# Mutating a minibinder against a bacterial 16S rRNA methyltransferase

The target was the bacterial 16S rRNA (cytosine(1402)-N(4))-methyltransferase.

Target sequence: MSHKVSRHLRIEVATYDRKIRQFVPGYETMLGIASALAAEVKPGHVLDLGSGSGGLSEALLSYPEIGIVELWDIDPEMLEHAQIRLSDYGERTRIELRSFNDPFPACDAITACISLHHVPSLEKKQALYQRAYNALRPGGIFVNADAAVPTHGKEKERLYRYWARHLVASGIPEGRAWQHFEEWAEEDSYFSLTEELAALSAAGFDAHCVWREGPSAVLLGRRL

Starting binder: SRKRRALNLILRLVIRQAAGPNSEELVALGIKYLKRKGISIEDVKKRFEKVMKRAAKGMSKSQAKSVAKKVRKIIEEVYDSDDDDDDDD

Here is the predicted structure of the unmutated complex.
């Protein structure tokens, strides 16, 4: 293994980390809360959906109570970055080129951070939550850390103004911030906090919003 | 090397994906990534056979045959394709 190649890939991971913090209000807090919640149930097997370069997976692995973290993503480049990032954890990691539409393995916790907004409708999101509920062992938990924003109305406008202020504070010109939202809307689907909690409850979870900052939220579903 | 590491990782992942249902798109995405990294079709094919032989130990003969056929086909299709030049990173 070449040290120059590993250094280059670690620089790419660090760049991705800066970008996600630039775009996502409260990202550090989201990682901290999501990983701590999962660790509380001492899971032998955590499934991290849309794991990207492994930011949440790394936070999970910092807890010795967690056995194996299985990383799912459809982007092979992100998975290569995750392998480099997580290389010191050895067999406590399992990286898979998989979609969150693939059948879930039985597990003790399922986590997602900044990934499930790619599910294109509330109906499909509720179906995903049902599959997650069915895959979790009793006592298991589901954590979704993502934006929760109404599809229209004054609250949507207020949350996007907060989001724009975050982007501006992170160095993105305001006009560009609004251009980003328009571009994201072509591929991203956000739903209100109320709709998200209802979808989790309909799937059988004891559902909670445990943290919120502007558009950002951490949602917890317990399988009792 | 970086190319060797990517080659081994991605081939292992696409074999495991191909063993599951309805996975041709994700297998193709994995192979497209190898092509984008500049790995020759000859190197991909050679390494694939080694990785597949090891993976086959955990499969039935019919499953191993089906997975290998699927991945070999996709390797050929991806490397014969004109649409591999999208380099938006």
């Amino acid at each position: 293994m070449s040290h120059k190649v590993s250094r280059h890939l670690r620089i790419e991971v660090a760049t991705y980390d800066r970008k996600i913090r630039q775009f996502v209000p409260g990202y550090e807090t989201m990682l901290g809360i999501a990983s701590a919640l999962a660790a509380e149930v001492k899971p032998g097997h955590v499934l991290d959906l849309g794991s990207g370069s492994g930011g949440l997976s790394e936070a999970l692995l910092s807890y010795p109570e967690i056995g194996i973290v299985e990383l799912w993503d459809i982007d092979p480049e992100m998975l290569e970055h995750a392998q480099i990032r997580l290389s010191d954890y050895g067999e406590r990691t399992r990286i898979e080129l998989r979609s969150f539409n693939d059948p879930f393995p039985a597990c003790d916790a399922i986590t997602a951070c900044i990934s499930l907004h790619h599910v294109p409708s509330l109906e499909k999101k509720q179906a995903l939550y049902q599959r997650a509920y069915n895959a979790l062992r009793p006592g298991g938990i589901f954590v979704n850390a993502d934006a929760a924003v109404p599809t229209h109305g004054k609250e949507k406008e207020r949350l996007y103004r907060y989001w724009a202020r975050h982007l501006v504070a992170s160095g993105i010109p305001e006009g560009r911030a609004w251009q980003h939202f328009e571009e994201w809307a072509e591929e991203d689907s956000y739903f209100s906090l109320t709709e998200e909690l209802a979808a989790l409850s309909a799937a059988g979870f004891d559902a909670h919003c445990v943290w919120r900052e502007g558009p950002s939220a951490v949602l917890l579903g317990r399988r009792l | 090397s970086r190319k060797r590491r990517a080659l081994n990782l991605i081939l292992r992942l696409v074999i495991r994906q191909a063993a599951g249902p309805n996975s041709e798109e994700l297998v193709a995405l994995g192979i497209k990534y190898l092509k984008r990294k500049g790995i020759s079709i000859e190197d991909v094919k050679k390494r694939f056979e080694k990785v597949m032989k090891r993976a086959a130990k955990g499969m039935s003969k019919s499953q191993a045959k089906s997975v290998a056929k699927k991945v070999r086909k996709i390797i050929e299709e991806v490397y014969d394709s004109d649409d591999d030049d999208d380099d938006d990173d």

All structures and binding effects described here were predicted computationally rather than measured.

## L to E at position 9, K to E at position 37

This candidate ranked far worse than the starting design, the initial reference, and could not be placed reliably on the target. Binder L9, in helix 1, had rested against target E80 and Q83, while K37, in helix 2, had formed a salt bridge with E80. Both mutations put negative charge near that glutamate, so repulsion was a plausible cause.

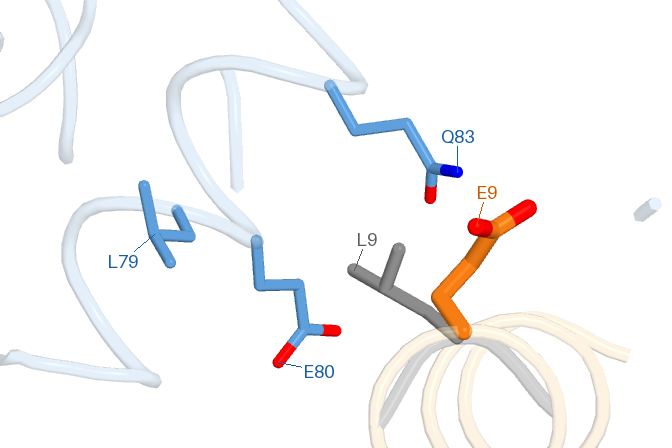
L to E at position 9, overlaid on the reference pose near L79, E80 and Q83, with the old side chain gray, the new one orange and target residues blue. Each close-up shows one of several predicted models, with close polar atoms joined by dashes; a bond that most other predictions lack is treated as absent in the text.

## L to V at position 9, R to S at 16, Q to L at 17

The result was a large predicted loss, with no dependable pose. In helix 1, binder R16 had hydrogen-bonded to the backbone of target I95 and paired with E96, and Q17 had hydrogen-bonded to target R98 and D102. Serine lacks arginine's reach and charge, leucine's side chain cannot hydrogen-bond, and valine offers less packing surface than leucine. Any of these could have mattered.

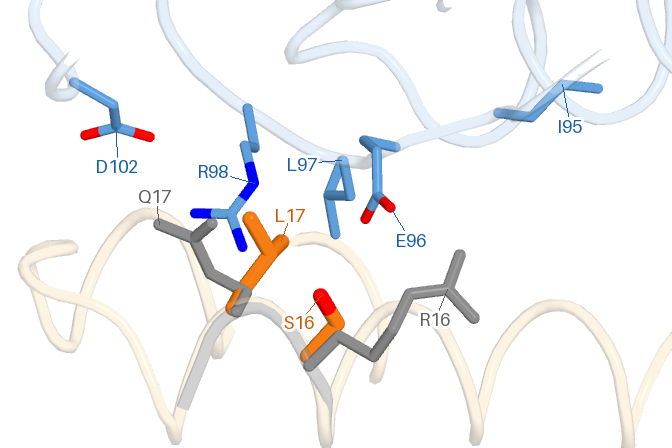
R to S at position 16 and Q to L at 17, overlaid on the reference pose near target I95 through R98 and D102.

## R to L at position 2, G to F at 30, Y to N at 33

Predicted binding was much weaker, and the binder's placement became uncertain. Binder R2, in helix 1, had contacted target V5. In helix 2, G30 had grazed target P76 and L97, while Y33 had covered P76 and E77 and hydrogen-bonded to E80. Phenylalanine may have crowded the space glycine left open, and asparagine probably could not replace the ring.

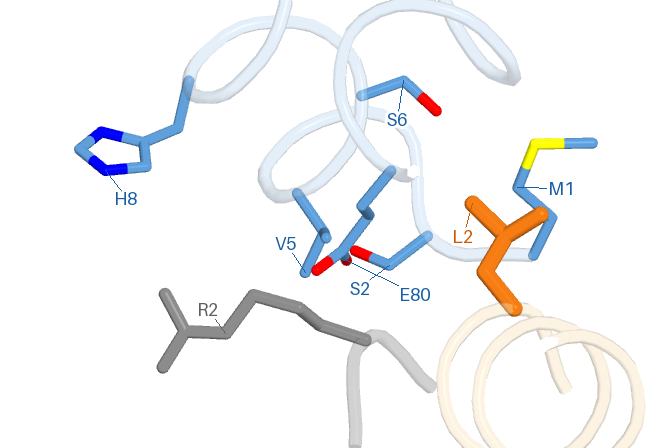
R to L at position 2, overlaid on the reference pose near target V5, H8 and E80.

## R to E at position 5, R to Q at 16, Y to F at 33

This combination underperformed badly in silico and yielded no trustworthy pose. Binder R5, in helix 1, had leaned on target I84, and its charge was now reversed. Glutamine at 16 could not form the salt bridge with target E96, and phenylalanine at 33 lacked the hydroxyl for bonding to target E80. Those polar losses may have added up.

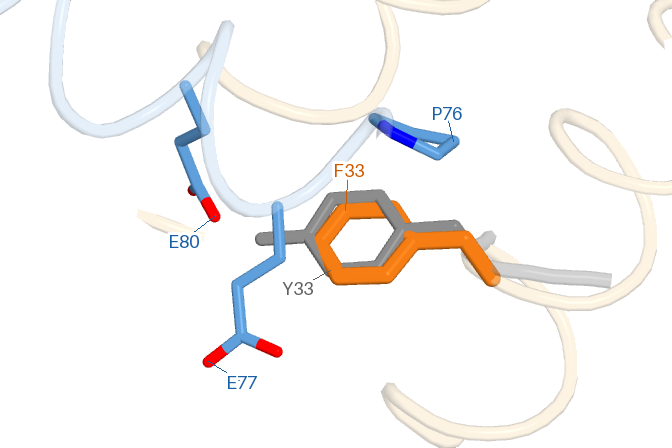
Y to F at position 33, with target P76, E77 and E80.

## L to S at position 9, Q to W at 17

By the model, this candidate was far less likely to bind, and its pose was unresolved. Serine removed most of the hydrophobic bulk facing target E80 and Q83. Tryptophan put a large ring where glutamine had bonded to target R98 and D102. Either lost packing or crowding could explain the result.

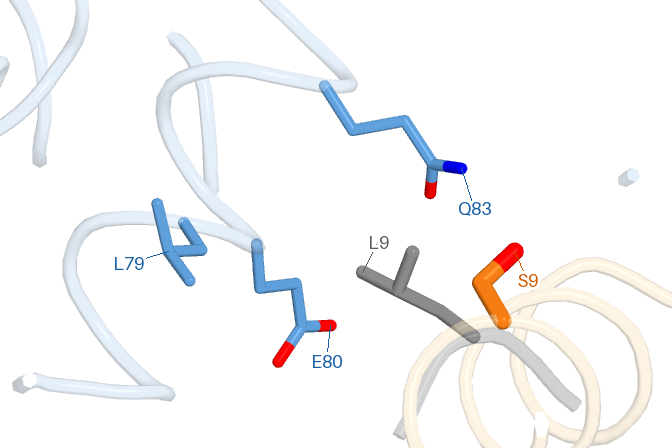
L to S at position 9, overlaid on the reference pose near target L79, E80 and Q83.

## R to M at position 2, R to K at 5, R to E at 36

The ranking hardly moved, so the reference stayed. Binder M2 only brushed target E80 instead of contacting V5, and K5 lost arginine's contact with target I84. Position 36, in helix 2, had no lasting target contact in either form. These arginines appeared dispensable.

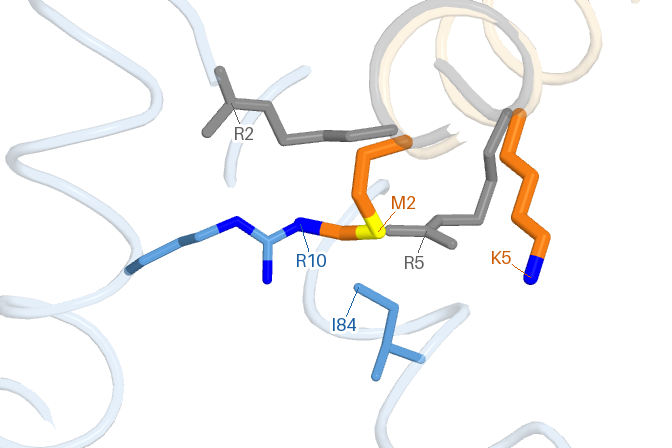
R to M at position 2 and R to K at 5, with the old binder overlaid on the new pose near target R10 and I84.

## I to M at position 10, R to M at 12, Y to H at 33

Predicted binding was about unchanged, and the mutations were not kept. In helix 1, binder M10 sat against target P76 as isoleucine had, and position 12 gave up only a faint contact with target Q83. Binder H33 still covered P76 and E77, and both touched and hydrogen-bonded to E80. Histidine, also a ring with a hydrogen-bond donor, seemed able to stand in for tyrosine.

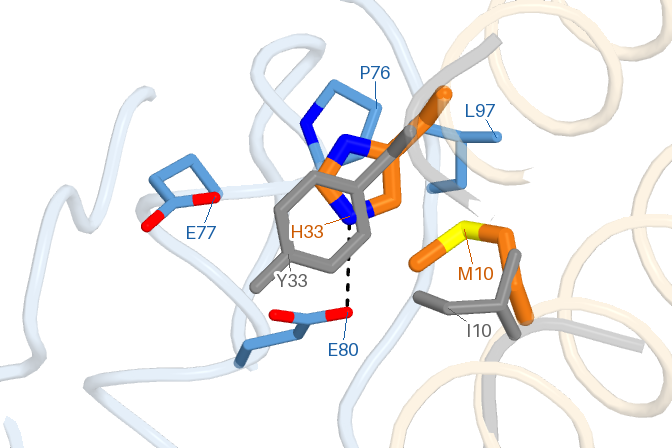
I to M at position 10 and Y to H at 33, with target P76, E77, E80 and L97.

## R to Y at position 2, S to K at 62

This pair ranked level with the reference and did not replace it. Binder Y2 lay against target V5, as arginine had, and position 62, in helix 4, made no consistent target contact before or after. The ring fitted but found no new partner.

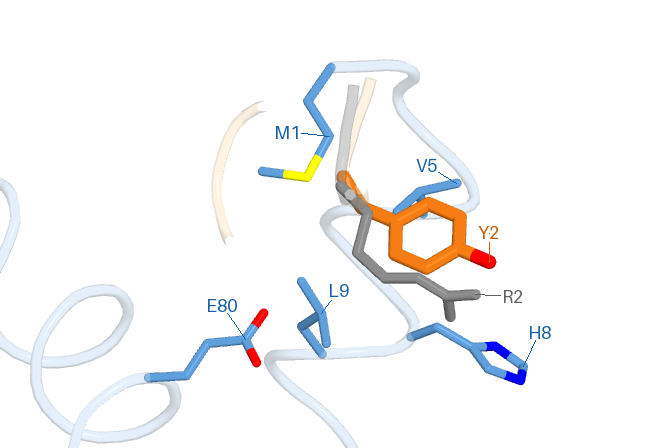
R to Y at position 2, with target V5, H8, L9 and E80.

## R to D at position 2, I to V at 10, Y to K at 33

A steep predicted loss followed, with no reliable pose. Aspartate was a poor chemical match for target V5, and valine shortened the side chain meeting target P76. Lysine could in principle pair with target E80, but had no ring to lay over P76 and E77. The individual effects could not be separated.

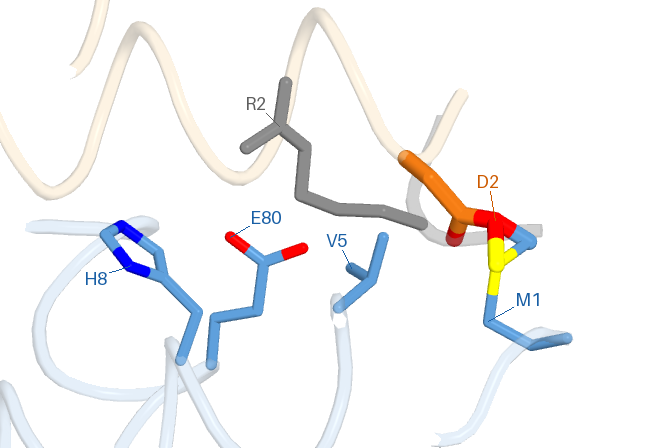
R to D at position 2, with target M1, V5, H8 and E80.

## I to V at position 10, Y to N at 33

The candidate ranked far worse. Binder V10 only skimmed target P76, and N33 kept P76 but lost E77 and the hydrogen bond to E80. A new contact between binder L13 and target E96 did not compensate. Shortening both side chains apparently left the patch around P76 too thinly covered.

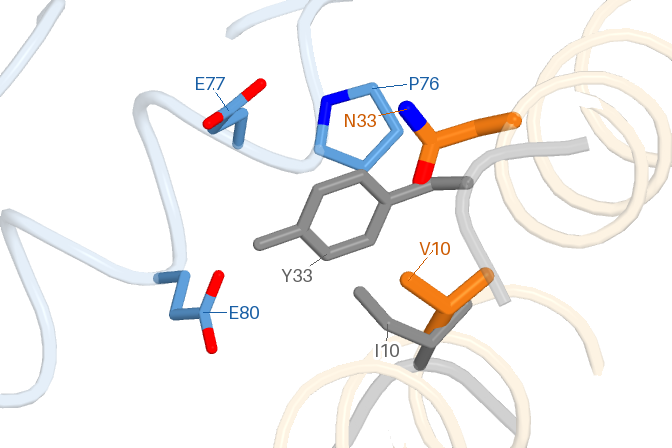
I to V at position 10 and Y to N at 33, with target P76, E77 and E80.

## R to Q at position 2, I to E at 10

Predicted binding fell sharply, and the model could not settle on a pose. Binder position 2, beside target V5, had already tolerated losing its charge. That made glutamate at 10 the likelier cause, since it put a carboxylate against the nonpolar ring of target P76, though neither mutation was tried alone.

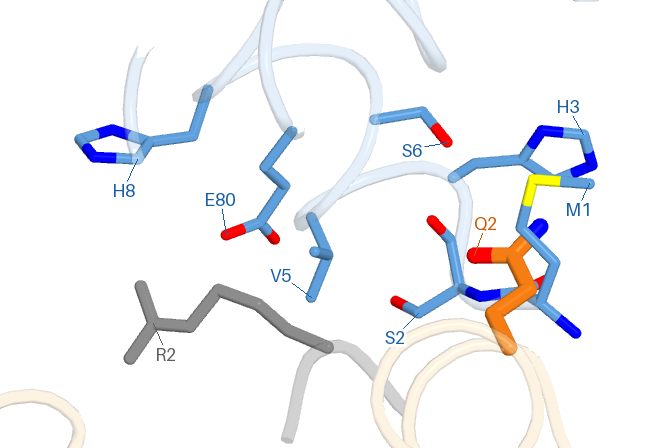
R to Q at position 2, overlaid on the reference pose near target V5, H8 and E80.

## A to L at position 6, L to F at 9, I to M at 10

This candidate outperformed the starting design in silico and became the reference, carrying all three mutations forward. In helix 1, binder L6 settled against target E80, which alanine had scarcely reached. Binder F9 kept target E80 and Q83 and extended to L79 and I95, while M10 stayed on P76. Fuller hydrophobic packing from positions 6 and 9 was a reasonable explanation, although no mutation was isolated.

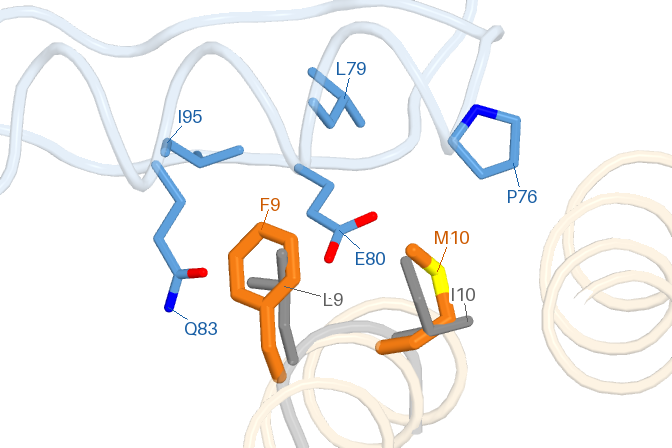
L to F at position 9 and I to M at 10, with target P76, L79, E80, Q83 and I95.

## R to K at position 16, Q to K at 17, Y to S at 33

Against the new reference, predicted binding was weaker. Binder K16 kept the salt bridge with target E96 and avoided arginine's close approach to the like-charged target R94. K17 turned a hydrogen bond with target D102 into a salt bridge, and binder K37 gained one with E80.

However, binder S33 held only target P76, losing E77 and E80. Binder L13 also lost target L97, and binder P21 lost target P103. The added charge pairs seemingly could not offset the lost packing and hydrogen bond.

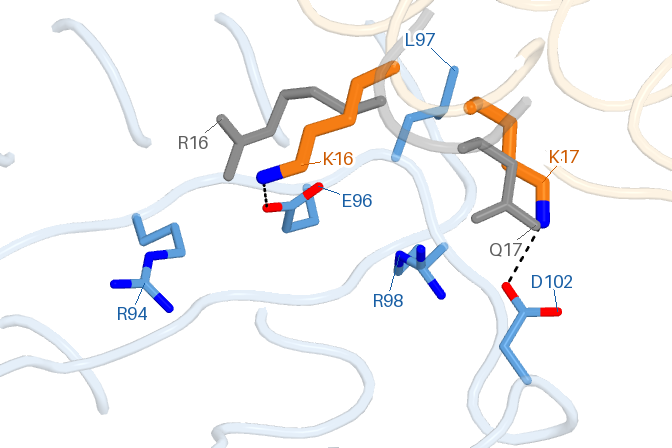
R to K at position 16 and Q to K at 17, with target R94, E96, L97, R98 and D102.

## R to Y at position 2, L to R at 29

The pair gave a predicted gain and became the reference. Binder Y2 kept target V5 and now also lay against E80 and hydrogen-bonded to it. In helix 2, R29 made firm contact with target P76, where leucine had only grazed I74 and P76. Tyrosine at 2 had brought no gain in an earlier candidate, so the benefit may have come from R29 or depended on the remodelled helix 1.

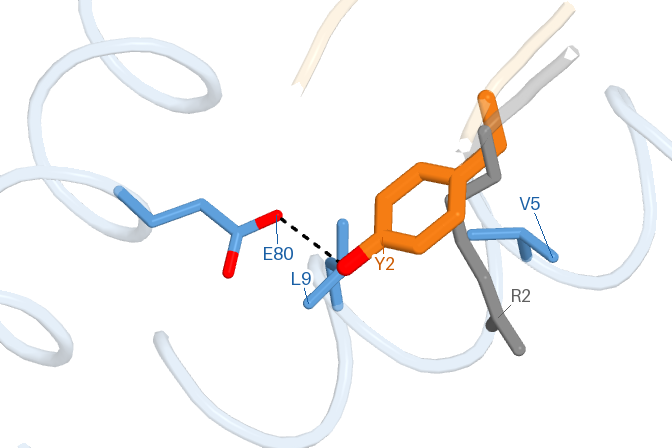
R to Y at position 2, with target V5, L9 and E80.

## R to K at position 5, L to R at 26

This candidate was much less likely to bind, by the model, and was dropped. Binder position 5 had no stable contact either way, and lysine there had been tolerated before, which pointed toward position 26 in helix 2. Binder L26 had nestled among target I74, L97, R98 and S99. Arginine gained a salt bridge with D102 but lost L97, and probably suited this partly hydrophobic site poorly.

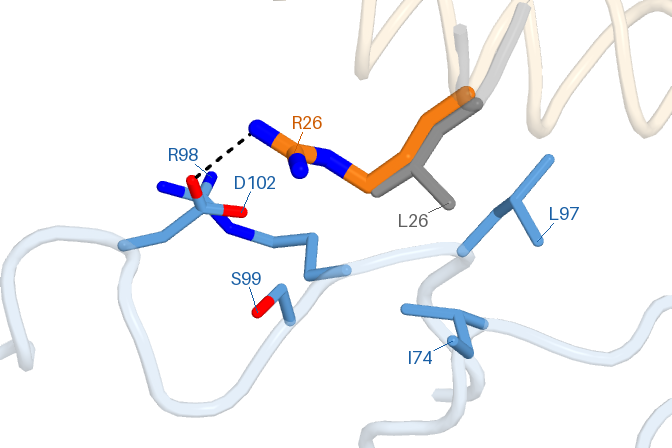
L to R at position 26, with target I74, L97, R98, S99 and D102.

## L to M at position 26, R to T at 29, K to Q at 37

These mutations ranked far worse, leaving the reference in place. Binder M26 kept target I74 and L97 but lost R98 and S99. T29 still met target P76, Q37 lost a marginal contact with target E80, and binder L13 slipped off target L79. Leucine's branched shape may have filled the site better than methionine, but the accompanying mutations left that uncertain.

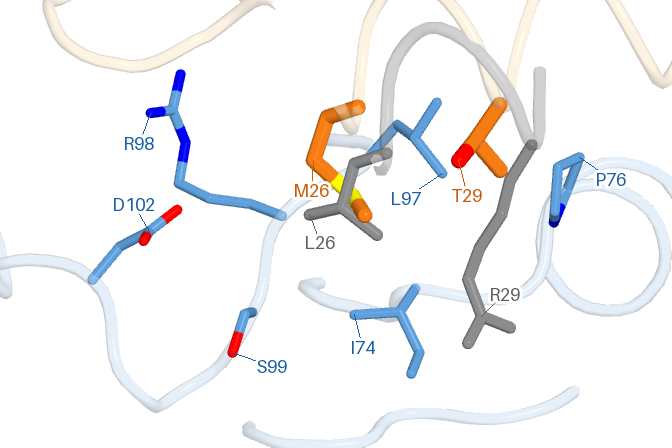
L to M at position 26 and R to T at 29, with target I74, P76, L97, R98, S99 and D102.

## The best design and what the predictions favored

The best design combined R to Y at position 2, A to L at 6, L to F at 9, I to M at 10 and L to R at 29. It ranked far better than the start and had a confidently predicted interface.

Final binder: SYKRRLLNFMLRLVIRQAAGPNSEELVARGIKYLKRKGISIEDVKKRFEKVMKRAAKGMSKSQAKSVAKKVRKIIEEVYDSDDDDDDDD

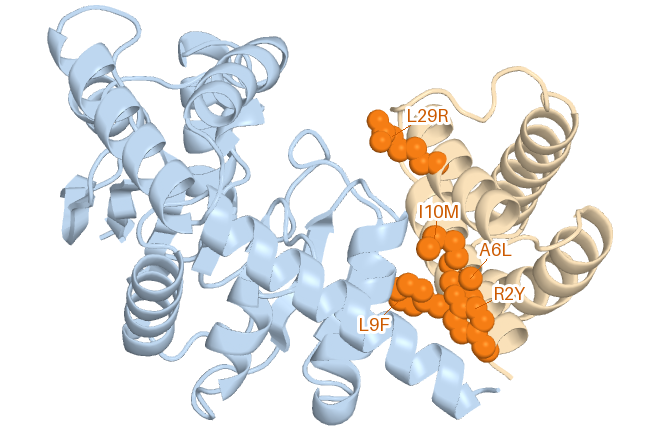
The final complex, with the target pale blue, the binder pale orange and side chains that differ from the start as orange spheres.

In binder helix 1, the predictions favored substantial hydrophobic side chains: L6 against target E80, F9 across L79, E80, Q83 and I95, methionine or isoleucine at 10 on P76, and L13 against L79, I95 and L97. In helix 2, they favored L26 between target I74 and the stretch from L97 to S99, with R29 reaching P76.

The preferred polar contacts came from side chains that also packed. Binder Y2 and Y33 both hydrogen-bonded to target E80, with histidine a tolerated alternative at 33. Binder R16 paired with target E96 and bonded to the I95 backbone.

The predictions disfavored candidates with smaller or acidic residues at binder positions 9 and 10, no hydrogen-bonding ring at 33, or a replacement for L26. These lessons came from combined mutations, but new salt bridges did not rescue the candidates that gave up packing.